Client: My target is a BrnT family toxin from Actinomycetes, possibly just one domain of it: MDETYRFDDESYRHLGAAGVGWQSALDVLHARPRLRQHLGGVLRVAAADRDGRWLTVALVEEGDDGYLVVSARDLSDAERATVRRLIGEGGSA

The starting nanobody is: QLQLVESGGGLVQAGGSMRLSCAASRNLELYAVGWHRQAPGKQRELVAKIVRGIISYADSVKGRFTISRDNTKNTVYLQMNSLKVEDTAVYYCAALDALNQQEYWGQGTQVTVSS

This is the structural model for those sequences.
Amino acid sequence: MDETYRFDDESYRHLGAAGVGWQSALDVLHARPRLRQHLGGVLRVAAADRDGRWLTVALVEEGDDGYLVVSARDLSDAERATVRRLIGEGGSA
Amino acid sequence: QLQLVESGGGLVQAGGSMRLSCAASRNLELYAVGWHRQAPGKQRELVAKIVRGIISYADSVKGRFTISRDNTKNTVYLQMNSLKVEDTAVYYCAALDALNQQEYWGQGTQVTVSS
Repeated sequence: MDETYRFDDESYRHLGAAGVGWQSALDVLHARPRLRQHLGGVLRVAAADRDGRWLTVALVEEGDDGYLVVSARDLSDAERATVRRLIGEGGSA
Repeated sequence: QLQLVESGGGLVQAGGSMRLSCAASRNLELYAVGWHRQAPGKQRELVAKIVRGIISYADSVKGRFTISRDNTKNTVYLQMNSLKVEDTAVYYCAALDALNQQEYWGQGTQVTVSS
């Protein structure tokens, strides 16, 4: 609710190349639970959309809780297993 | 596969300056790029980044460090001024391919600041 997400022409191009609709990307961004991970100065969010498709969405901060959606794609099988463990585990051990 | 090679690290006196370079095997224009550092016994931390032209710095280095890049040379720089002993760390160049969300790291270069 406090976060805003923006898509520009390059966002739509990257999503289209990966076969991901903008609504699926937003599903992941609003999903709870989700994995949030900072990578090289970019925020990555991974989760399933409402249809059970496991995606990873890359974001860049634009200040004031605003984010530009950079890209989205399907998780690989290995990535999905890792994300599911991390989301389901919730803590060490 | 993107390859990143850092150079420019070494020993420097406190108050001194040093410039790190990160040579990339291809153009970095569409990559999120940044410098990270890891001091002994500490977690690796982001120092500076450039993402779609947006530049930001960790608070501890603002005003002293400057990140830049030269896309014609496929190179990312970190200019470090007014160095402090606390800046001693291994410095890593990182790039993220936004499309594939594939993370690439250099081997690291040691920066040692002596008093």

How does it sit on the target?

Consultant: Mostly against the target's strands, using CDR2 and CDR3. In CDR2, Lys49 hydrogen bonds to the backbone of target Gly41, Val51 rests on target Val42 and Val60, and Arg52 forms a salt bridge with target Asp8 while lying against Glu10 and Leu68.

In CDR3, the backbones of Ala98 and Asn100 hydrogen bond to target Ser71 and Arg73, and Gln101 bonds to target Thr56. Binder Leu96, Leu99 and Glu103 touch target Val42, His14 and Leu39, respectively.

All structures and outcomes here are model predictions, so experiments might show something different. Numbering runs sequentially along each chain, without an antibody scheme.

Client: What does Ile54Phe/Asn100Ile do?

Consultant: It underperforms the starting design in silico. Ile54 in CDR2 only grazes target Glu61 and Glu62, while binder Asn100 bonds to target Arg73. Greasier side chains may suit these charged surroundings poorly, but the variant has no reliable placement, and neither change can be blamed alone.

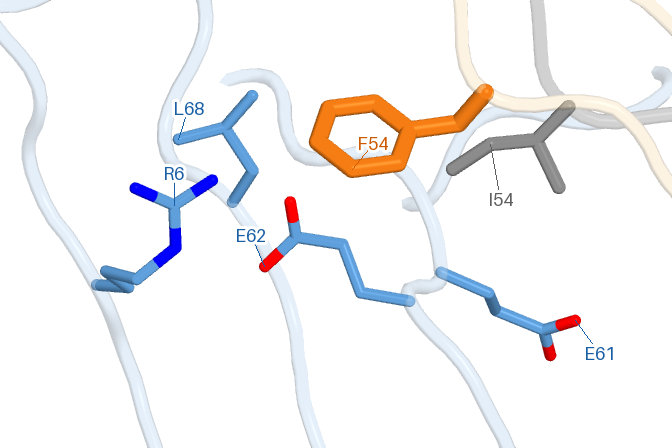
Ile54Phe, with the old side chain in gray, the new one in orange, and target Arg6, Glu61, Glu62 and Leu68 in blue. Here and below, any dashes link polar atoms that lie close in one sampled model; only those that persist from model to model count as bonds in the text.

Client: And Ala98Val/Asn100Asp, both in CDR3?

Consultant: This variant outperforms the start in silico. The backbone bonds to target Ser71 and Arg73 persist, Val98 adds contact with target Val70, and binder Leu96 now reaches target Leu39. Valine plausibly covers more hydrophobic surface, and aspartate may complement the nearby positive arginine, though their contributions aren't separated. Both changes carry forward in the best design so far.

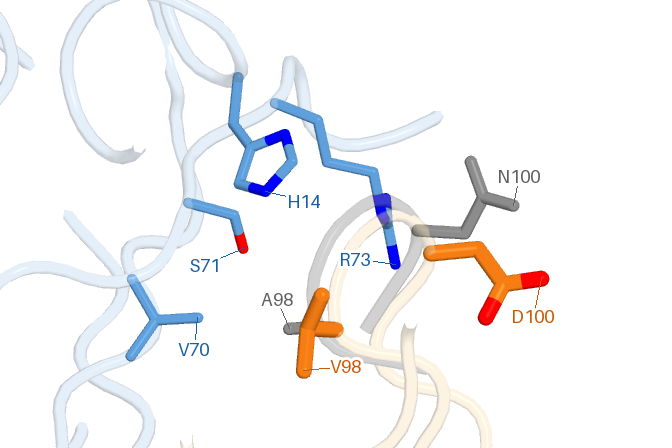
Ala98Val/Asn100Asp beside target His14, Val70, Ser71 and Arg73.

Client: How about Leu30Phe/Arg52Lys?

Consultant: In silico, it underperforms the best design so far by a wide margin. Leu30 in CDR1 brushes target His14, whereas phenylalanine finds no lasting contact. Lys52 keeps the salt bridges that arginine now makes with target Asp8 and Glu10, but stops packing against Glu10; binder Ile54 gains contact with target Val60. Charge alone may be insufficient at position 52, although Phe30 could also be responsible.

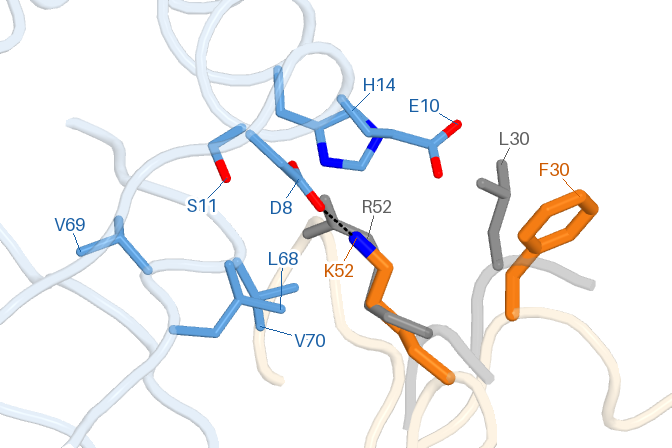
Leu30Phe/Arg52Lys with target Asp8, Glu10, His14 and Leu68.

Client: What happens with Val51Ile/Val98Gly?

Consultant: It underperforms heavily in silico, and its position on the target is uncertain. Glycine removes the side chain that meets target Val70 and probably loosens CDR3. Isoleucine may also fit differently against target Val42 and Val60, so the cause stays open.

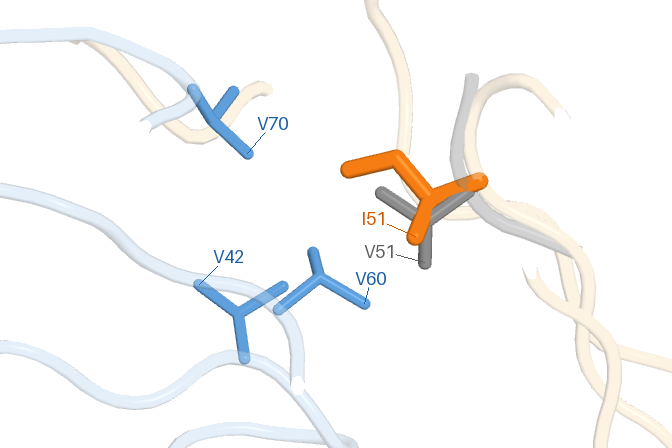
Val51Ile among target Val42, Val60 and Val70.

Client: And Leu30Ile alone?

Consultant: It comes out about level with the best design so far in silico and isn't kept. The faint touch on target His14 goes, and binder Arg52 picks up target Val70. That fits a conservative change at the edge of the interface.

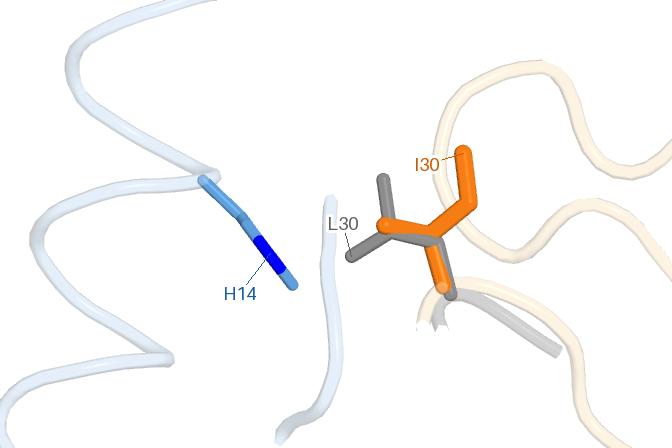
Leu30Ile near target His14.

Client: What about Arg52Asn/Leu99Met?

Consultant: The pair underperforms badly in silico, with no dependable pose. Asparagine cannot reproduce the salt bridges to target Asp8 and Glu10, and methionine replaces the CDR3 leucine resting on target His14. Either could matter.

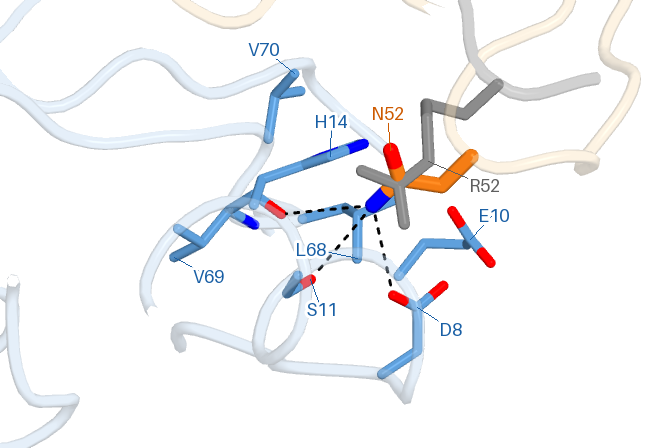
Arg52Asn with target Asp8, Glu10, His14 and Leu68.

Client: How does Arg52Tyr fare?

Consultant: It greatly underperforms in silico. Tyrosine offers bulk and a hydroxyl but no positive charge for target Asp8 and Glu10. No convincing pose emerges, which suggests that those salt bridges help position CDR2.

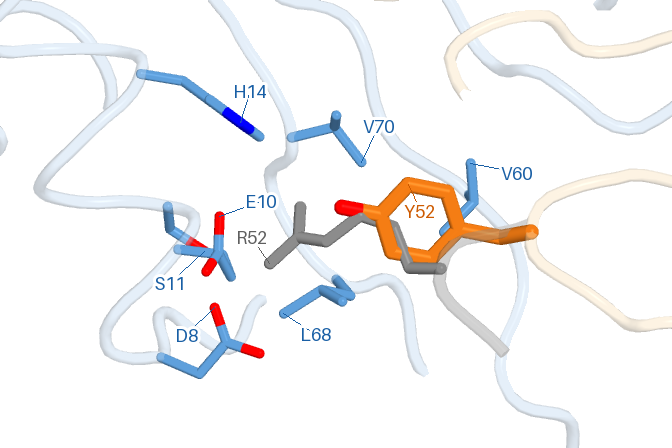
Arg52Tyr beside target Asp8, Glu10, Val60 and Leu68.

Client: And Arg52Asn by itself?

Consultant: This also underperforms by a large margin in silico, again without a trustworthy placement. So the change is damaging even with binder Leu99 intact. A short, neutral amide presumably lacks both the reach and the charge for the target's acidic patch.

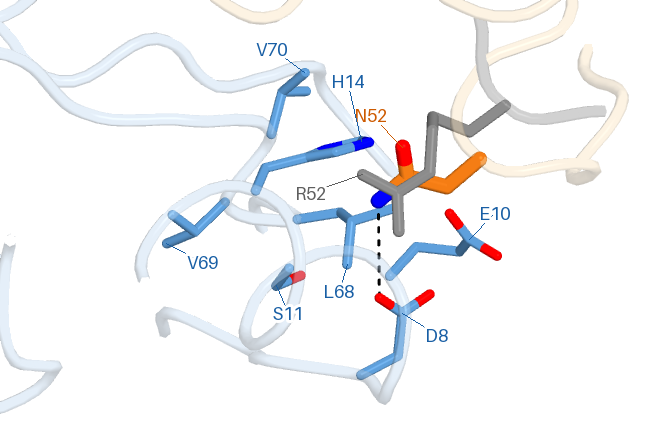
Arg52Asn near target Asp8, Glu10, Ser11 and Leu68.

Client: What does Leu30Lys give?

Consultant: It outperforms the best design so far in silico and carries forward. Lys30 gives up the light touch on target His14 and has no stable partner. Binder Arg52 gains contact with target Val70, but it does that with Leu30Ile too, without benefit. The contacts don't explain this gain.

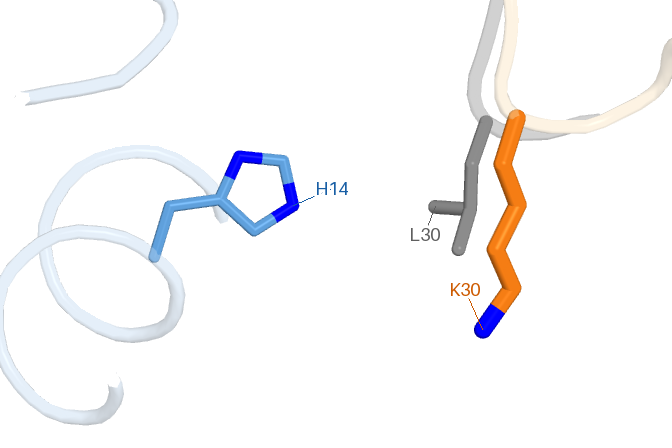
Leu30Lys near target His14.

Client: What about Gln101Leu in CDR3?

Consultant: The variant underperforms in silico. Glutamine hydrogen bonds to the backbone and side chain of target Thr56, which leucine's side chain cannot do. Leu101 instead lies against target Gln37 and Arg44, and the pose shifts. Binder Lys49 loses target Gly41 and its salt bridge to Glu61, while binder Glu29 pairs with target Arg13 but approaches the like-charged Glu10. The amide's bonds seem to help hold the nanobody in register.

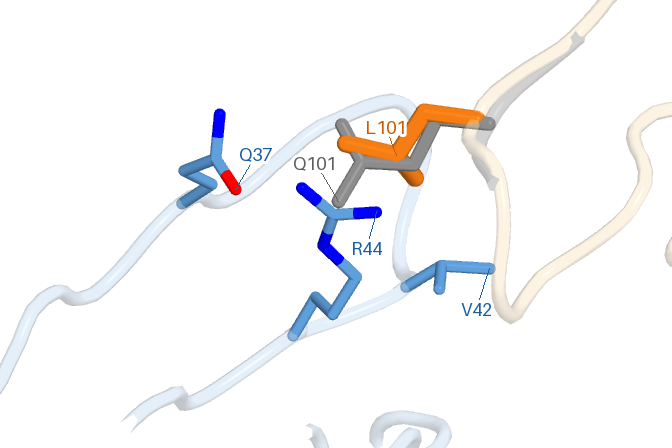
Gln101Leu, with the old binder laid onto the new pose, beside target Gln37, Val42 and Arg44.

Client: And Asp100Asn/Gln101Leu?

Consultant: Together they underperform severely in silico. The bonds to target Thr56 vanish again, leaving Leu101 against target Arg44. Asn100 only skims target Arg73, without the backbone bond, and binder Lys49 loses its salt bridge to target Glu61. The drop exceeds that for Gln101Leu alone, suggesting that Asp100 helps, at least alongside Leu101.

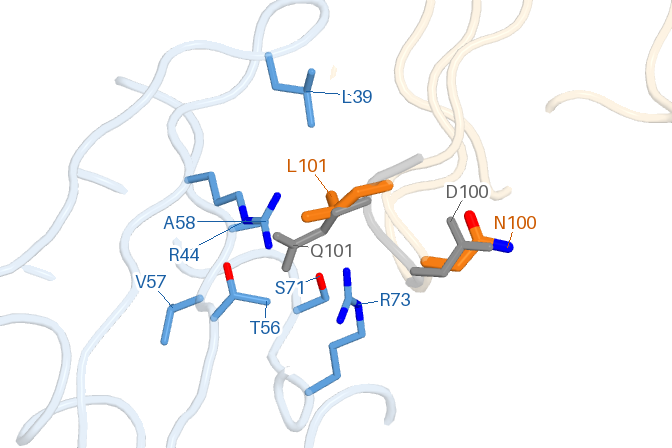
Asp100Asn/Gln101Leu with target Arg44, Thr56, Ala58 and Arg73.

Client: How does Glu103Lys do?

Consultant: It underperforms the best design so far in silico. Lysine at this CDR3 position still leans on target Leu39 but loses glutamate's hydrogen bond to the backbone of target Gly40, probably because its side chain cannot accept one. The salt bridge between binder Lys49 and target Glu61 goes too.

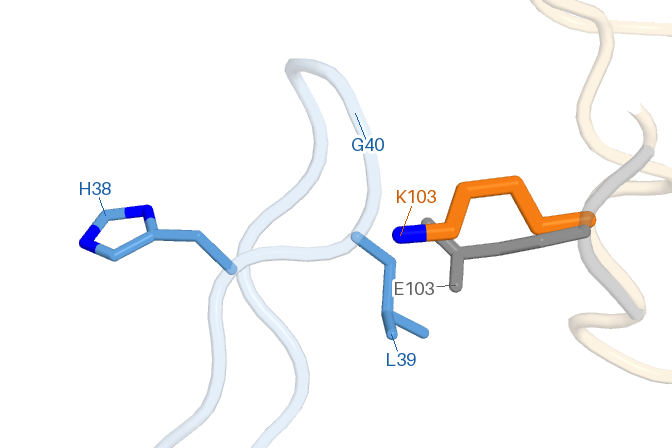
Glu103Lys beside target His38, Leu39 and Gly40.

Client: What about Val51Thr/Arg52Glu?

Consultant: In silico it underperforms sharply, and it cannot be placed with confidence. Threonine brings a hydroxyl to the hydrophobic target Val42 and Val60, while glutamate brings negative charge toward target Asp8 and Glu10. Both look unfavorable, though their effects aren't separated.

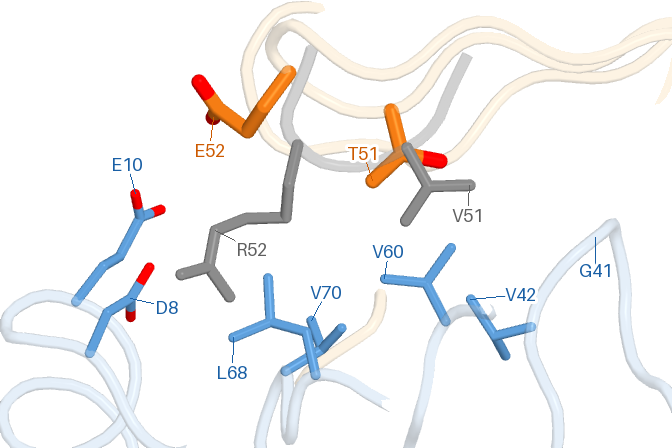
Val51Thr/Arg52Glu, laid onto the earlier design's pose, with target Asp8, Glu10, Val42 and Val60.

Client: And Val51Met?

Consultant: It underperforms by a long way in silico. Methionine keeps target Val60 and trades Val42 for Val70, which binder Arg52 stops touching. Binder Ile54 and Gln101 gain contact with target Leu68 and Arg44, respectively. A flexible chain may fill this site poorly, but the contacts don't clearly account for so large a loss.

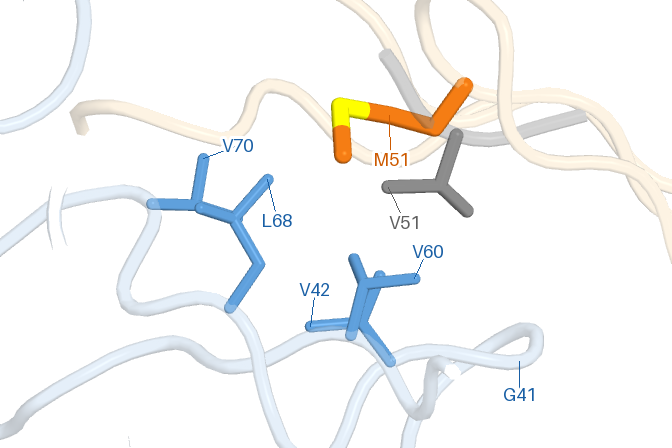
Val51Met among target Val42, Val60, Leu68 and Val70.

Client: What does Arg52Ala/Val98Thr do?

Consultant: It underperforms drastically in silico, with no reliable pose. Alanine removes the salt bridges to target Asp8 and Glu10, and threonine makes the side chain facing target Val70 more polar. This fits the other Arg52 replacements, but Thr98 may contribute.

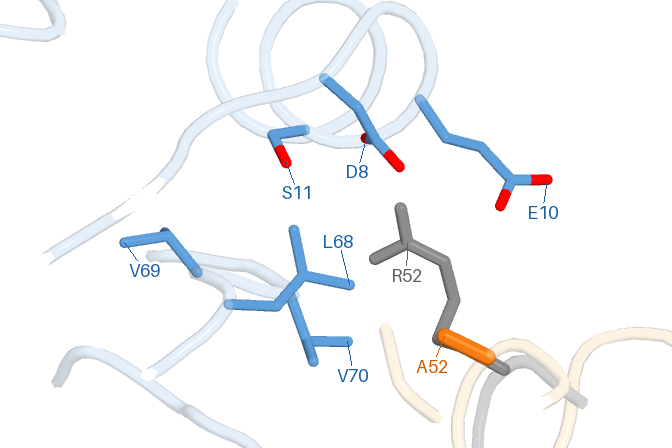
Arg52Ala with target Asp8, Glu10, Leu68 and Val70.

Client: How about Val51Trp?

Consultant: This variant outperforms the best design so far in silico and is kept. Tryptophan leaves target Val42 and spans His14, Val60 and Val70, and the pose shifts. Binder Ala32 gains a backbone-to-backbone hydrogen bond with target Gly41, and the binder's framework His36 bonds to the backbone of target Gly40. In exchange, binder Lys49 loses its bond to target Gly41, and binder Arg52 loses its salt bridge to target Asp8 and its packing against Glu10.

Methionine also reaches target Val70, so that contact alone isn't the explanation. The broad, rigid ring may favor a seating that engages the target's loop better.

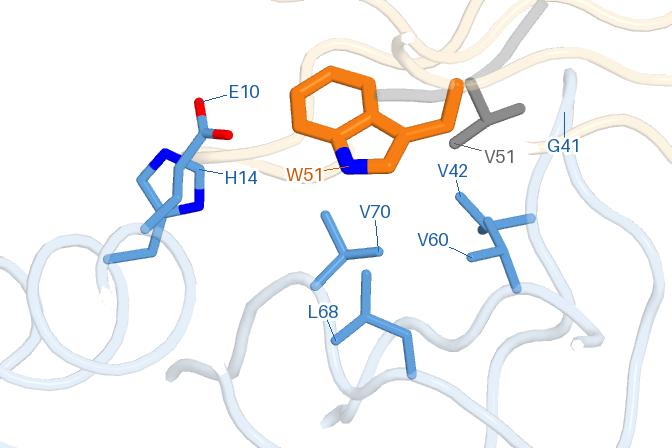
Val51Trp among target His14, Gly41, Val42, Val60 and Val70.

Client: Which design is best overall?

Consultant: Leu30Lys/Val51Trp/Ala98Val/Asn100Asp, which far outperforms the start in silico and has a confidently predicted interface: QLQLVESGGGLVQAGGSMRLSCAASRNLEKYAVGWHRQAPGKQRELVAKIWRGIISYADSVKGRFTISRDNTKNTVYLQMNSLKVEDTAVYYCAALDVLDQQEYWGQGTQVTVSS

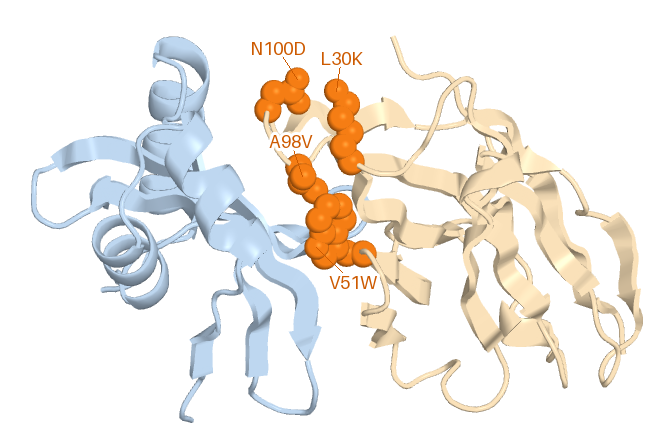
The final complex, with the target pale blue, the binder pale orange and the side chains that differ from the start as orange spheres.

Client: What does this target want from a binder?

Consultant: The predictions favor tryptophan at binder position 51, over target His14, Val60 and Val70, and arginine at 52, by target Glu10. In CDR3 they favor Val98 with Asp100, their backbones bonded to target Ser71 and Arg73, along with Gln101's amide for target Thr56 and Glu103's carboxylate for target Gly40. Binder Ala32 and His36 hold the target's glycine loop, while binder Ile54, Leu96 and Leu99 supply hydrophobic contact. Lys30 is favored for reasons that remain unclear.

The predictions argue against methionine at 51, leucine at 101, lysine at 103 and removing the positive charge at 52.